# Fitting a nanobody to an acyl carrier protein

A protein surface rich in charged and polar side chains is comfortable in water, so a binder must make up for the water it displaces. This largely helical site on an acyl carrier protein from Planctomycetota poses that problem, with acidic and basic groups lying close together.

Target sequence: MSEPLPDAEIEAKVVEAIADQLGIPKSDVTPTSEFNAICDSLDKAELMMEFEDLFEISITDDSATKLTTVSDAVRYIQRTMKES

Starting nanobody: QVQLVESGGGLVQTGGSLRLSCAASGRDFYDFIIGWFRQAPGKEREFVSSIDMSFGWTFYANSVKGRFTISRDNAKNTVYLQMNSLKAEDTAVYYCAANDGLFPSYEKPSDFDYWGQGTQVTVSS

A model of the two together, with the target as the first chain:
């Protein structure tokens, strides 16, 4: 079992993963950024799989559909890591 | 057992400033989202601003961006709303509200489970 990451590190890793996969600056990835505004559904699915690997968590398809913004994803990862 | 107490309301002239405070008590608020909502006579409550206590993210209604600033003091479990360049349209009862972070939400009043009793802000000229 890995130790929980600090909240700031969770946010930083999520922002970096999104920016790297989409080829956009980190400054364009904000808490209010909506996934369907910055990428297509295939990109979103790939991001969810990347988050699963990065944070060693599971993200079901049902949970993924509820993650509308970057802040939604960060908070979901935070909560899920605390529960595991 | 969560309690939210607003203060700092009052009468102010157009263009003036006020600072509202929301003192939170009863438990640890690290995972909470604390928000300000307002309700003018005959209108529905509307979102003003919120802050995520864990991540420090701030959110603003378009009508207040650039004029209002939300902040927190973790040592005092207190959230502030600095209101500058006040307009007559800002006249309302201002409510502090909290979402406990189990299902985070930043702007929808129905997603906030705890509410203060409100403080009146009146902007006149």

All structures and binding effects here are computed, so they are plausible estimates rather than measurements. Numbering runs sequentially along each chain, not by an antibody scheme. Each variant is compared with the template, the best design so far, and every replacement is in the binder.

## 1. Y30N

Q: What does Y30N do in CDR1?

A: Predicted binding is about the same, and the template stays. Tyrosine touches and hydrogen-bonds to target D7, while asparagine finds no lasting partner. A new hydrogen bond from binder S54 to target Q78 may compensate, although binder D31 also approaches the like-charged D7.

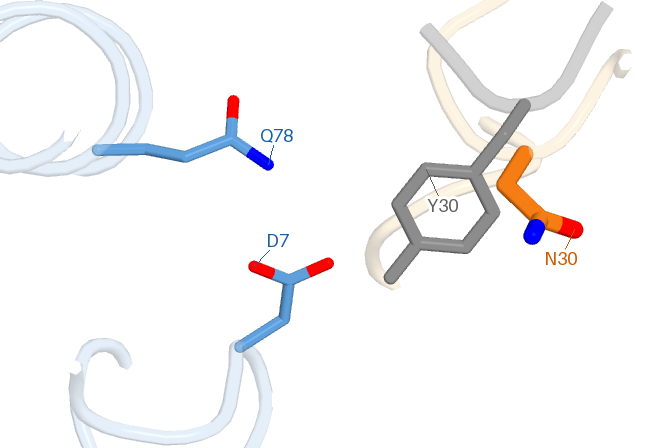
Y30N near target D7 and Q78, with the old side chain gray, the new one orange and target residues blue. Only one of the repeated predictions is pictured each time, with dashes for its possible hydrogen bonds; the description keeps to bonds found in a majority of the models.

## 2. P104V

Q: How does P104V fare in CDR3?

A: It is predicted to bind more tightly and becomes the template. Proline rests against target R75, whereas valine only grazes D72 and R75. The benefit may come from the loops resettling: binder I33 now meets R75, binder S54 bonds to target Q78, and a backbone hydrogen bond with target R79 passes from binder L102 to D100.

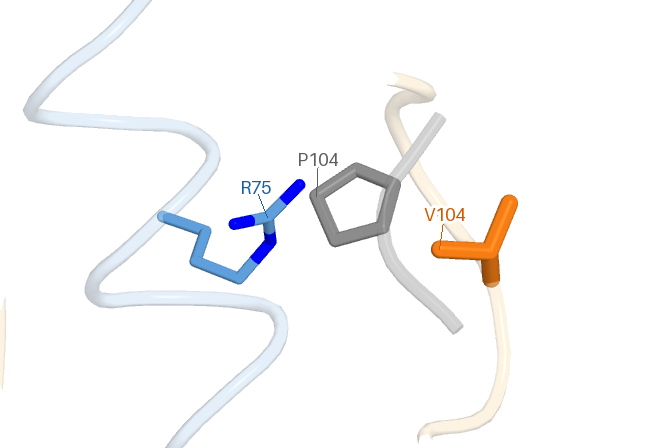
P104V beside target R75.

## 3. L102V

Q: What follows from L102V in CDR3?

A: Binding is predicted to be far weaker, so leucine stays. The shorter valine still touches target Y76 and R79, but binder S54 and F55 lose contact with target Q78 and E11, respectively. Leucine's reach may help seat the whole interface.

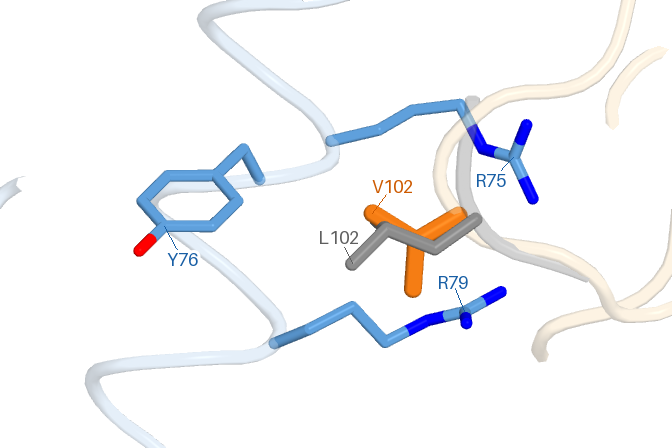
L102V with target R75, Y76 and R79.

## 4. G101V

Q: Does G101V in CDR3 change anything?

A: Predicted affinity hardly moves, and the template keeps glycine. Both residues hydrogen-bond to target R75 through the backbone, which needs no particular side chain.

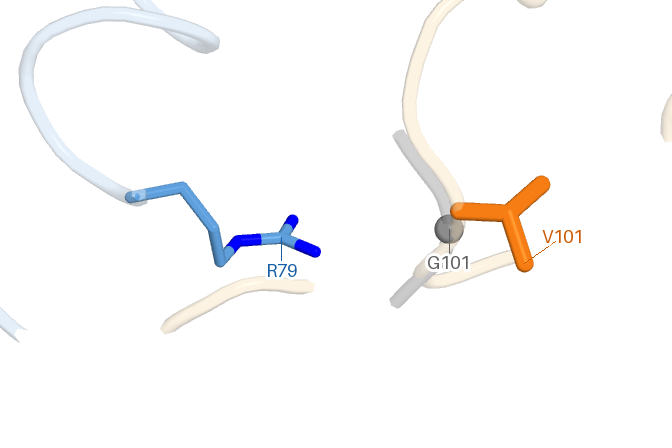
G101V near target R79.

## 5. L102K

Q: What happens with L102K?

A: This variant is predicted to bind far more weakly and is dropped. Lysine keeps leucine's contact with target R79 but loses Y76, while binder I33, W57 and G101 lose contacts with target R75. A positive charge probably sits poorly beside these arginines.

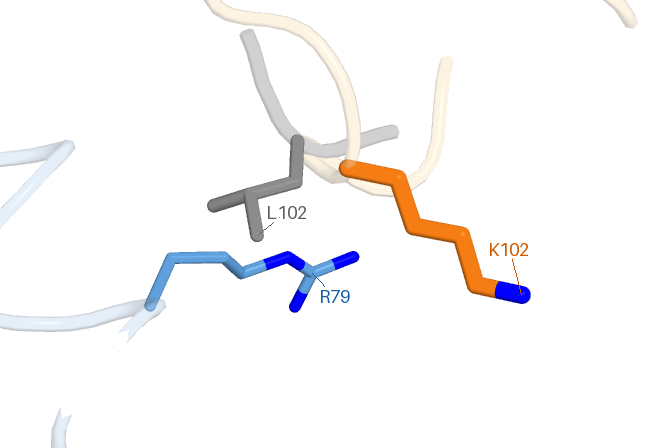
L102K near target R79, with the old binder laid onto the new pose.

## 6. F55Y

Q: How does F55Y in CDR2 compare?

A: Much weaker binding is predicted, so phenylalanine remains. Its ring lies against target D7, E11, V74, R75 and Q78. Tyrosine gains a hydrogen bond to the D7 backbone but gives up E11 and R75, and binder W57 also loses R75. The added hydroxyl may shift the ring out of a snug fit.

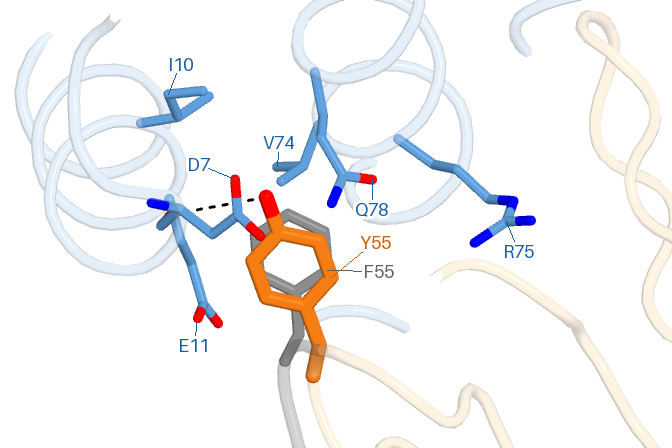
F55Y among target D7, I10, E11, V74, R75 and Q78.

## 7. Y30A

Q: What is the effect of Y30A?

A: The variant is expected to bind about as well, and the template is unchanged. Alanine gives up tyrosine's hydrogen bonds to target D7 and Q78 and its contact with K82. These interactions appear to add little, perhaps because water replaces them readily.

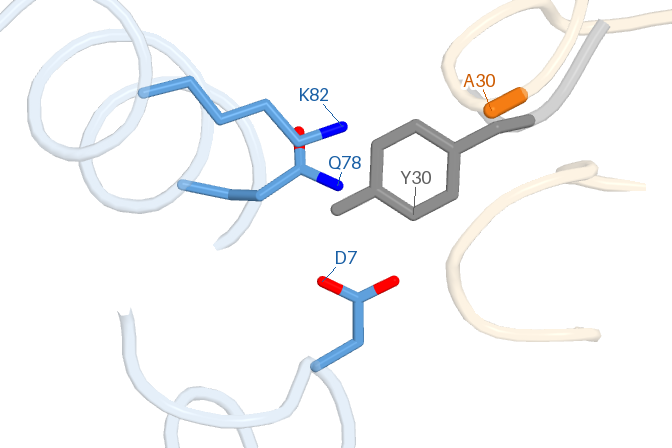
Y30A with target D7, Q78 and K82.

## 8. F59M/Y106F

Q: What comes of F59M/Y106F, in CDR2 and CDR3?

A: The pair is predicted to bind far more weakly and is set aside. In the template, F59 leans on target T32 and Y106 brushes target S71 and R75. The variant cannot be placed reliably on the target, so its contacts offer no explanation, and neither replacement can be singled out.

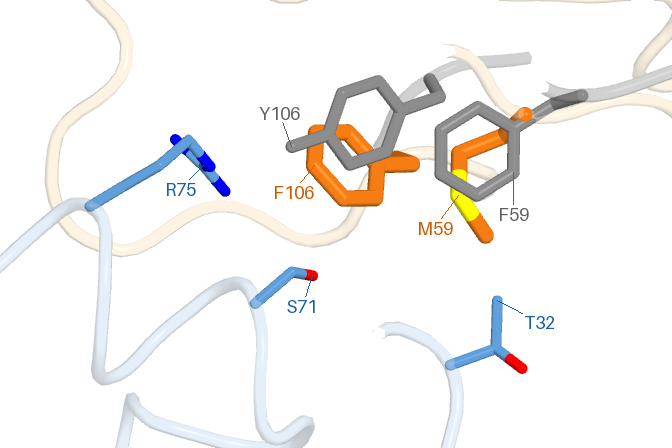
F59M/Y106F with target T32, S71 and R75.

## 9. F103L

Q: Where does F103L in CDR3 lead?

A: Predicted binding weakens, and phenylalanine is retained. The ring spans target S63, K66, L67 and Y76, while leucine holds none of them steadily. Binder I33 and W57 also slip from target R75. Hydrophobic character alone seems insufficient here.

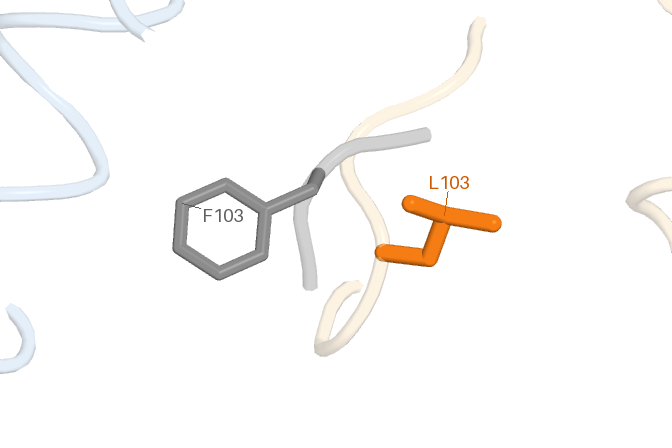
F103L, with the old binder laid onto the new pose and no target residue close enough to draw.

## 10. S54T/G101D

Q: What does S54T/G101D do across CDR2 and CDR3?

A: Tighter binding is predicted, and both replacements enter the template. Binder position 54 trades a hydrogen bond to target Q78 for contact with D7, and position 101 keeps its backbone bond to target R75, though binder D31 loses its own. Threonine's extra methyl may improve the fit, or aspartate may suit the nearby arginines, but their effects are not separated.

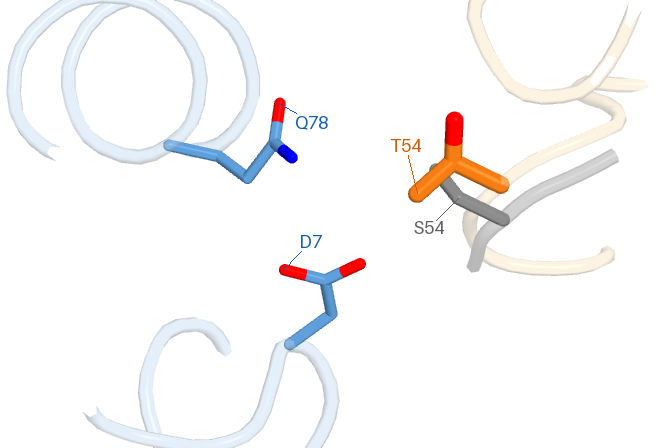
S54T with target D7 and Q78.

## 11. T58A/L102V

Q: How does T58A/L102V, in CDR2 and CDR3, turn out?

A: It is predicted to bind more weakly, and neither replacement is kept. Position 58 has no lasting target contact either way. Valine retains target Y76 and R79 but loses R75, as do binder F55 and W57. This agrees with L102V alone, although T58A may also matter.

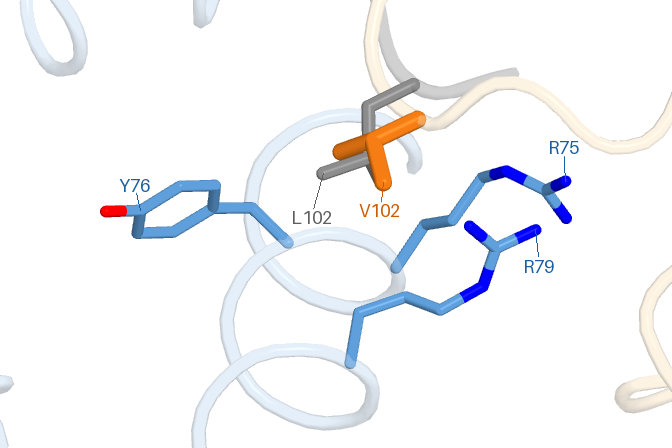
L102V beside target R75, Y76 and R79.

## 12. N99T

Q: What about N99T in CDR3?

A: The variant is predicted to bind more tightly and takes over as the template. Neither residue steadily touches the target, so contacts do not explain the gain. An effect on loop shape is one possibility.

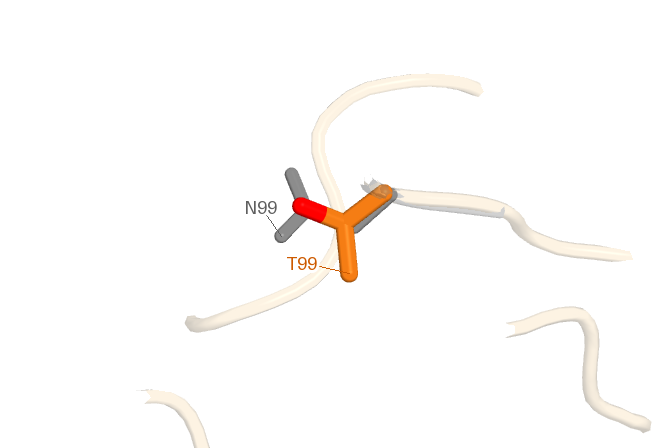
N99T, with no target residue close enough to draw.

## 13. L102Y

Q: How does the design respond to L102Y?

A: Predicted affinity falls steeply, so leucine is kept. Tyrosine still meets target Y76 and R79, adds a hydrogen bond to E83, and exchanges close packing against R75 for a backbone bond. The new polar links apparently cannot replace leucine's fit.

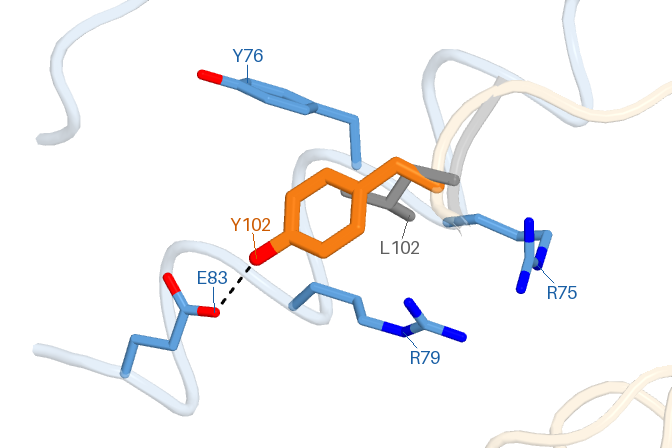
L102Y with target R75, Y76, R79 and E83.

## 14. F103Q

Q: What results from F103Q?

A: The variant is predicted to bind much more weakly and is discarded. Glutamine touches target Y76 but loses S63, K66 and L67. A flexible polar chain is probably a poor substitute for a broad, flat ring.

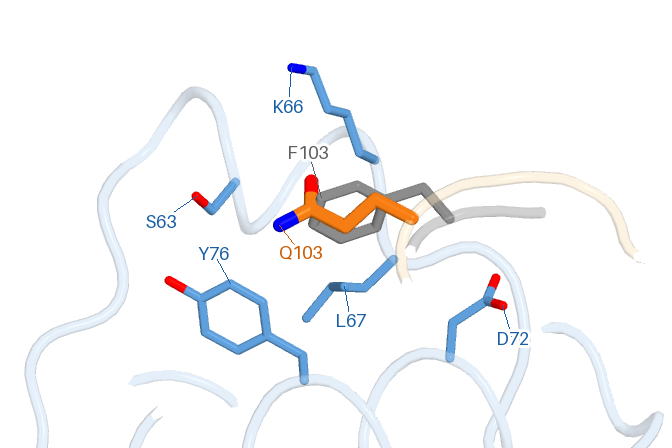
F103Q with target S63, K66, L67, D72 and Y76.

## 15. F103V

Q: And what does F103V do?

A: Modelled binding is far weaker, leaving the template as it is. Valine reaches target K66 and Y76 but misses S63 and L67, which again suggests that the ring's breadth matters. The contacts do not explain why leucine carries a milder penalty.

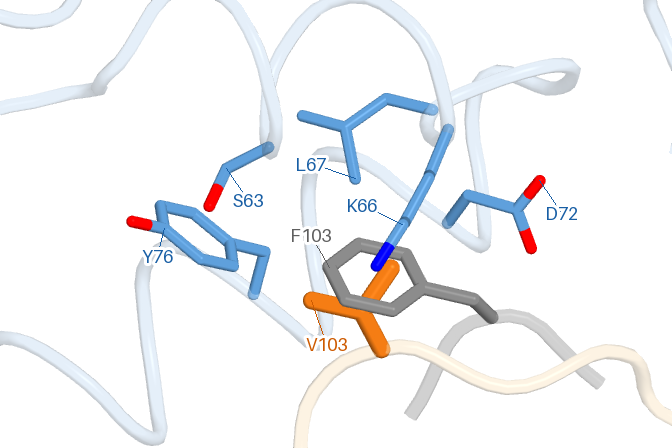
F103V with target S63, K66, L67, D72 and Y76.

## 16. D52N/V104G

Q: What happens with D52N/V104G, in CDR2 and CDR3?

A: Far weaker binding is expected, and the pair is not adopted. In the template, D52 forms a salt bridge with target R75, and V104 skims target D72 and R75. The variant has no dependable bound arrangement. Lost charge or a looser loop could each be responsible.

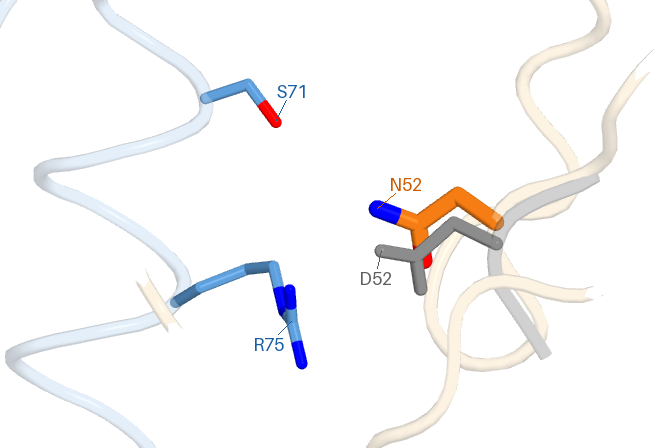
D52N with target S71 and R75.

## 17. Y30W/F55V

Q: How does Y30W/F55V, in CDR1 and CDR2, fare?

A: It is predicted to bind far more weakly, so the template stands. The template's Y30 bonds to target D7, and its F55 nestles among target D7, E11, V74, R75 and Q78. The new contacts are too uncertain to read. Earlier variants make F55V the likelier cause, but the bulky tryptophan may contribute.

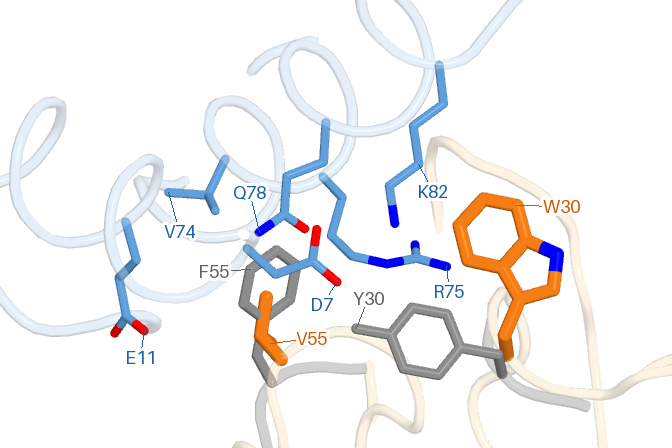
Y30W/F55V with target D7, E11, V74, R75, Q78 and K82.

## What this target wants

The best design carries S54T/N99T/G101D/P104V and is predicted to bind far more tightly than the start, with a confidently modelled interface.

Final nanobody: QVQLVESGGGLVQTGGSLRLSCAASGRDFYDFIIGWFRQAPGKEREFVSSIDMTFGWTFYANSVKGRFTISRDNAKNTVYLQMNSLKAEDTAVYYCAATDDLFVSYEKPSDFDYWGQGTQVTVSS

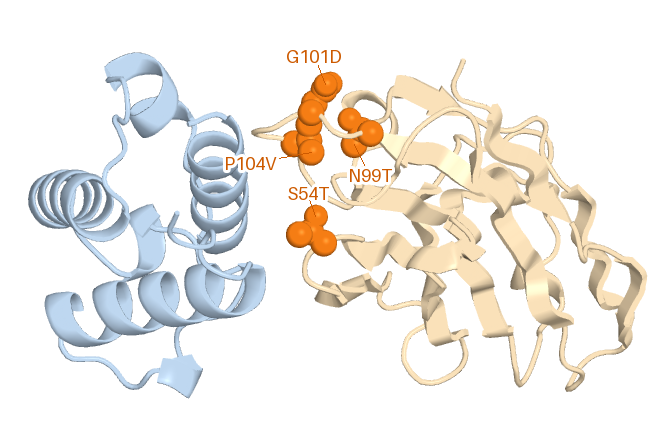
The final complex, with the target pale blue, the binder pale orange and side chains that differ from the start as orange spheres.

The predictions favor a binder that surrounds target R75, with D52 supplying an opposite charge and I33, F55, W57 and L102 supplying nonpolar surface. Binder W57 also hydrogen-bonds to target E11, binder D31 pairs with target K82, and the backbones of binder D100 and D101 engage target R79 and R75. Not all of these contacts are tested individually.

The clearest preferences are for phenylalanine at binder positions 55 and 103 and leucine at 102. Valine at 104, threonine at 99 and the T54/D101 pair are also favored, while position 30 tolerates smaller residues. The predictions argue against adding a hydroxyl at 55, removing the ring at 103, or putting a shorter, positive or aromatic residue at 102. They also disfavor the combinations F59M/Y106F, D52N/V104G and Y30W/F55V. Even on this polar surface, they favor preserving a close nonpolar fit over trading it for an extra hydrogen bond.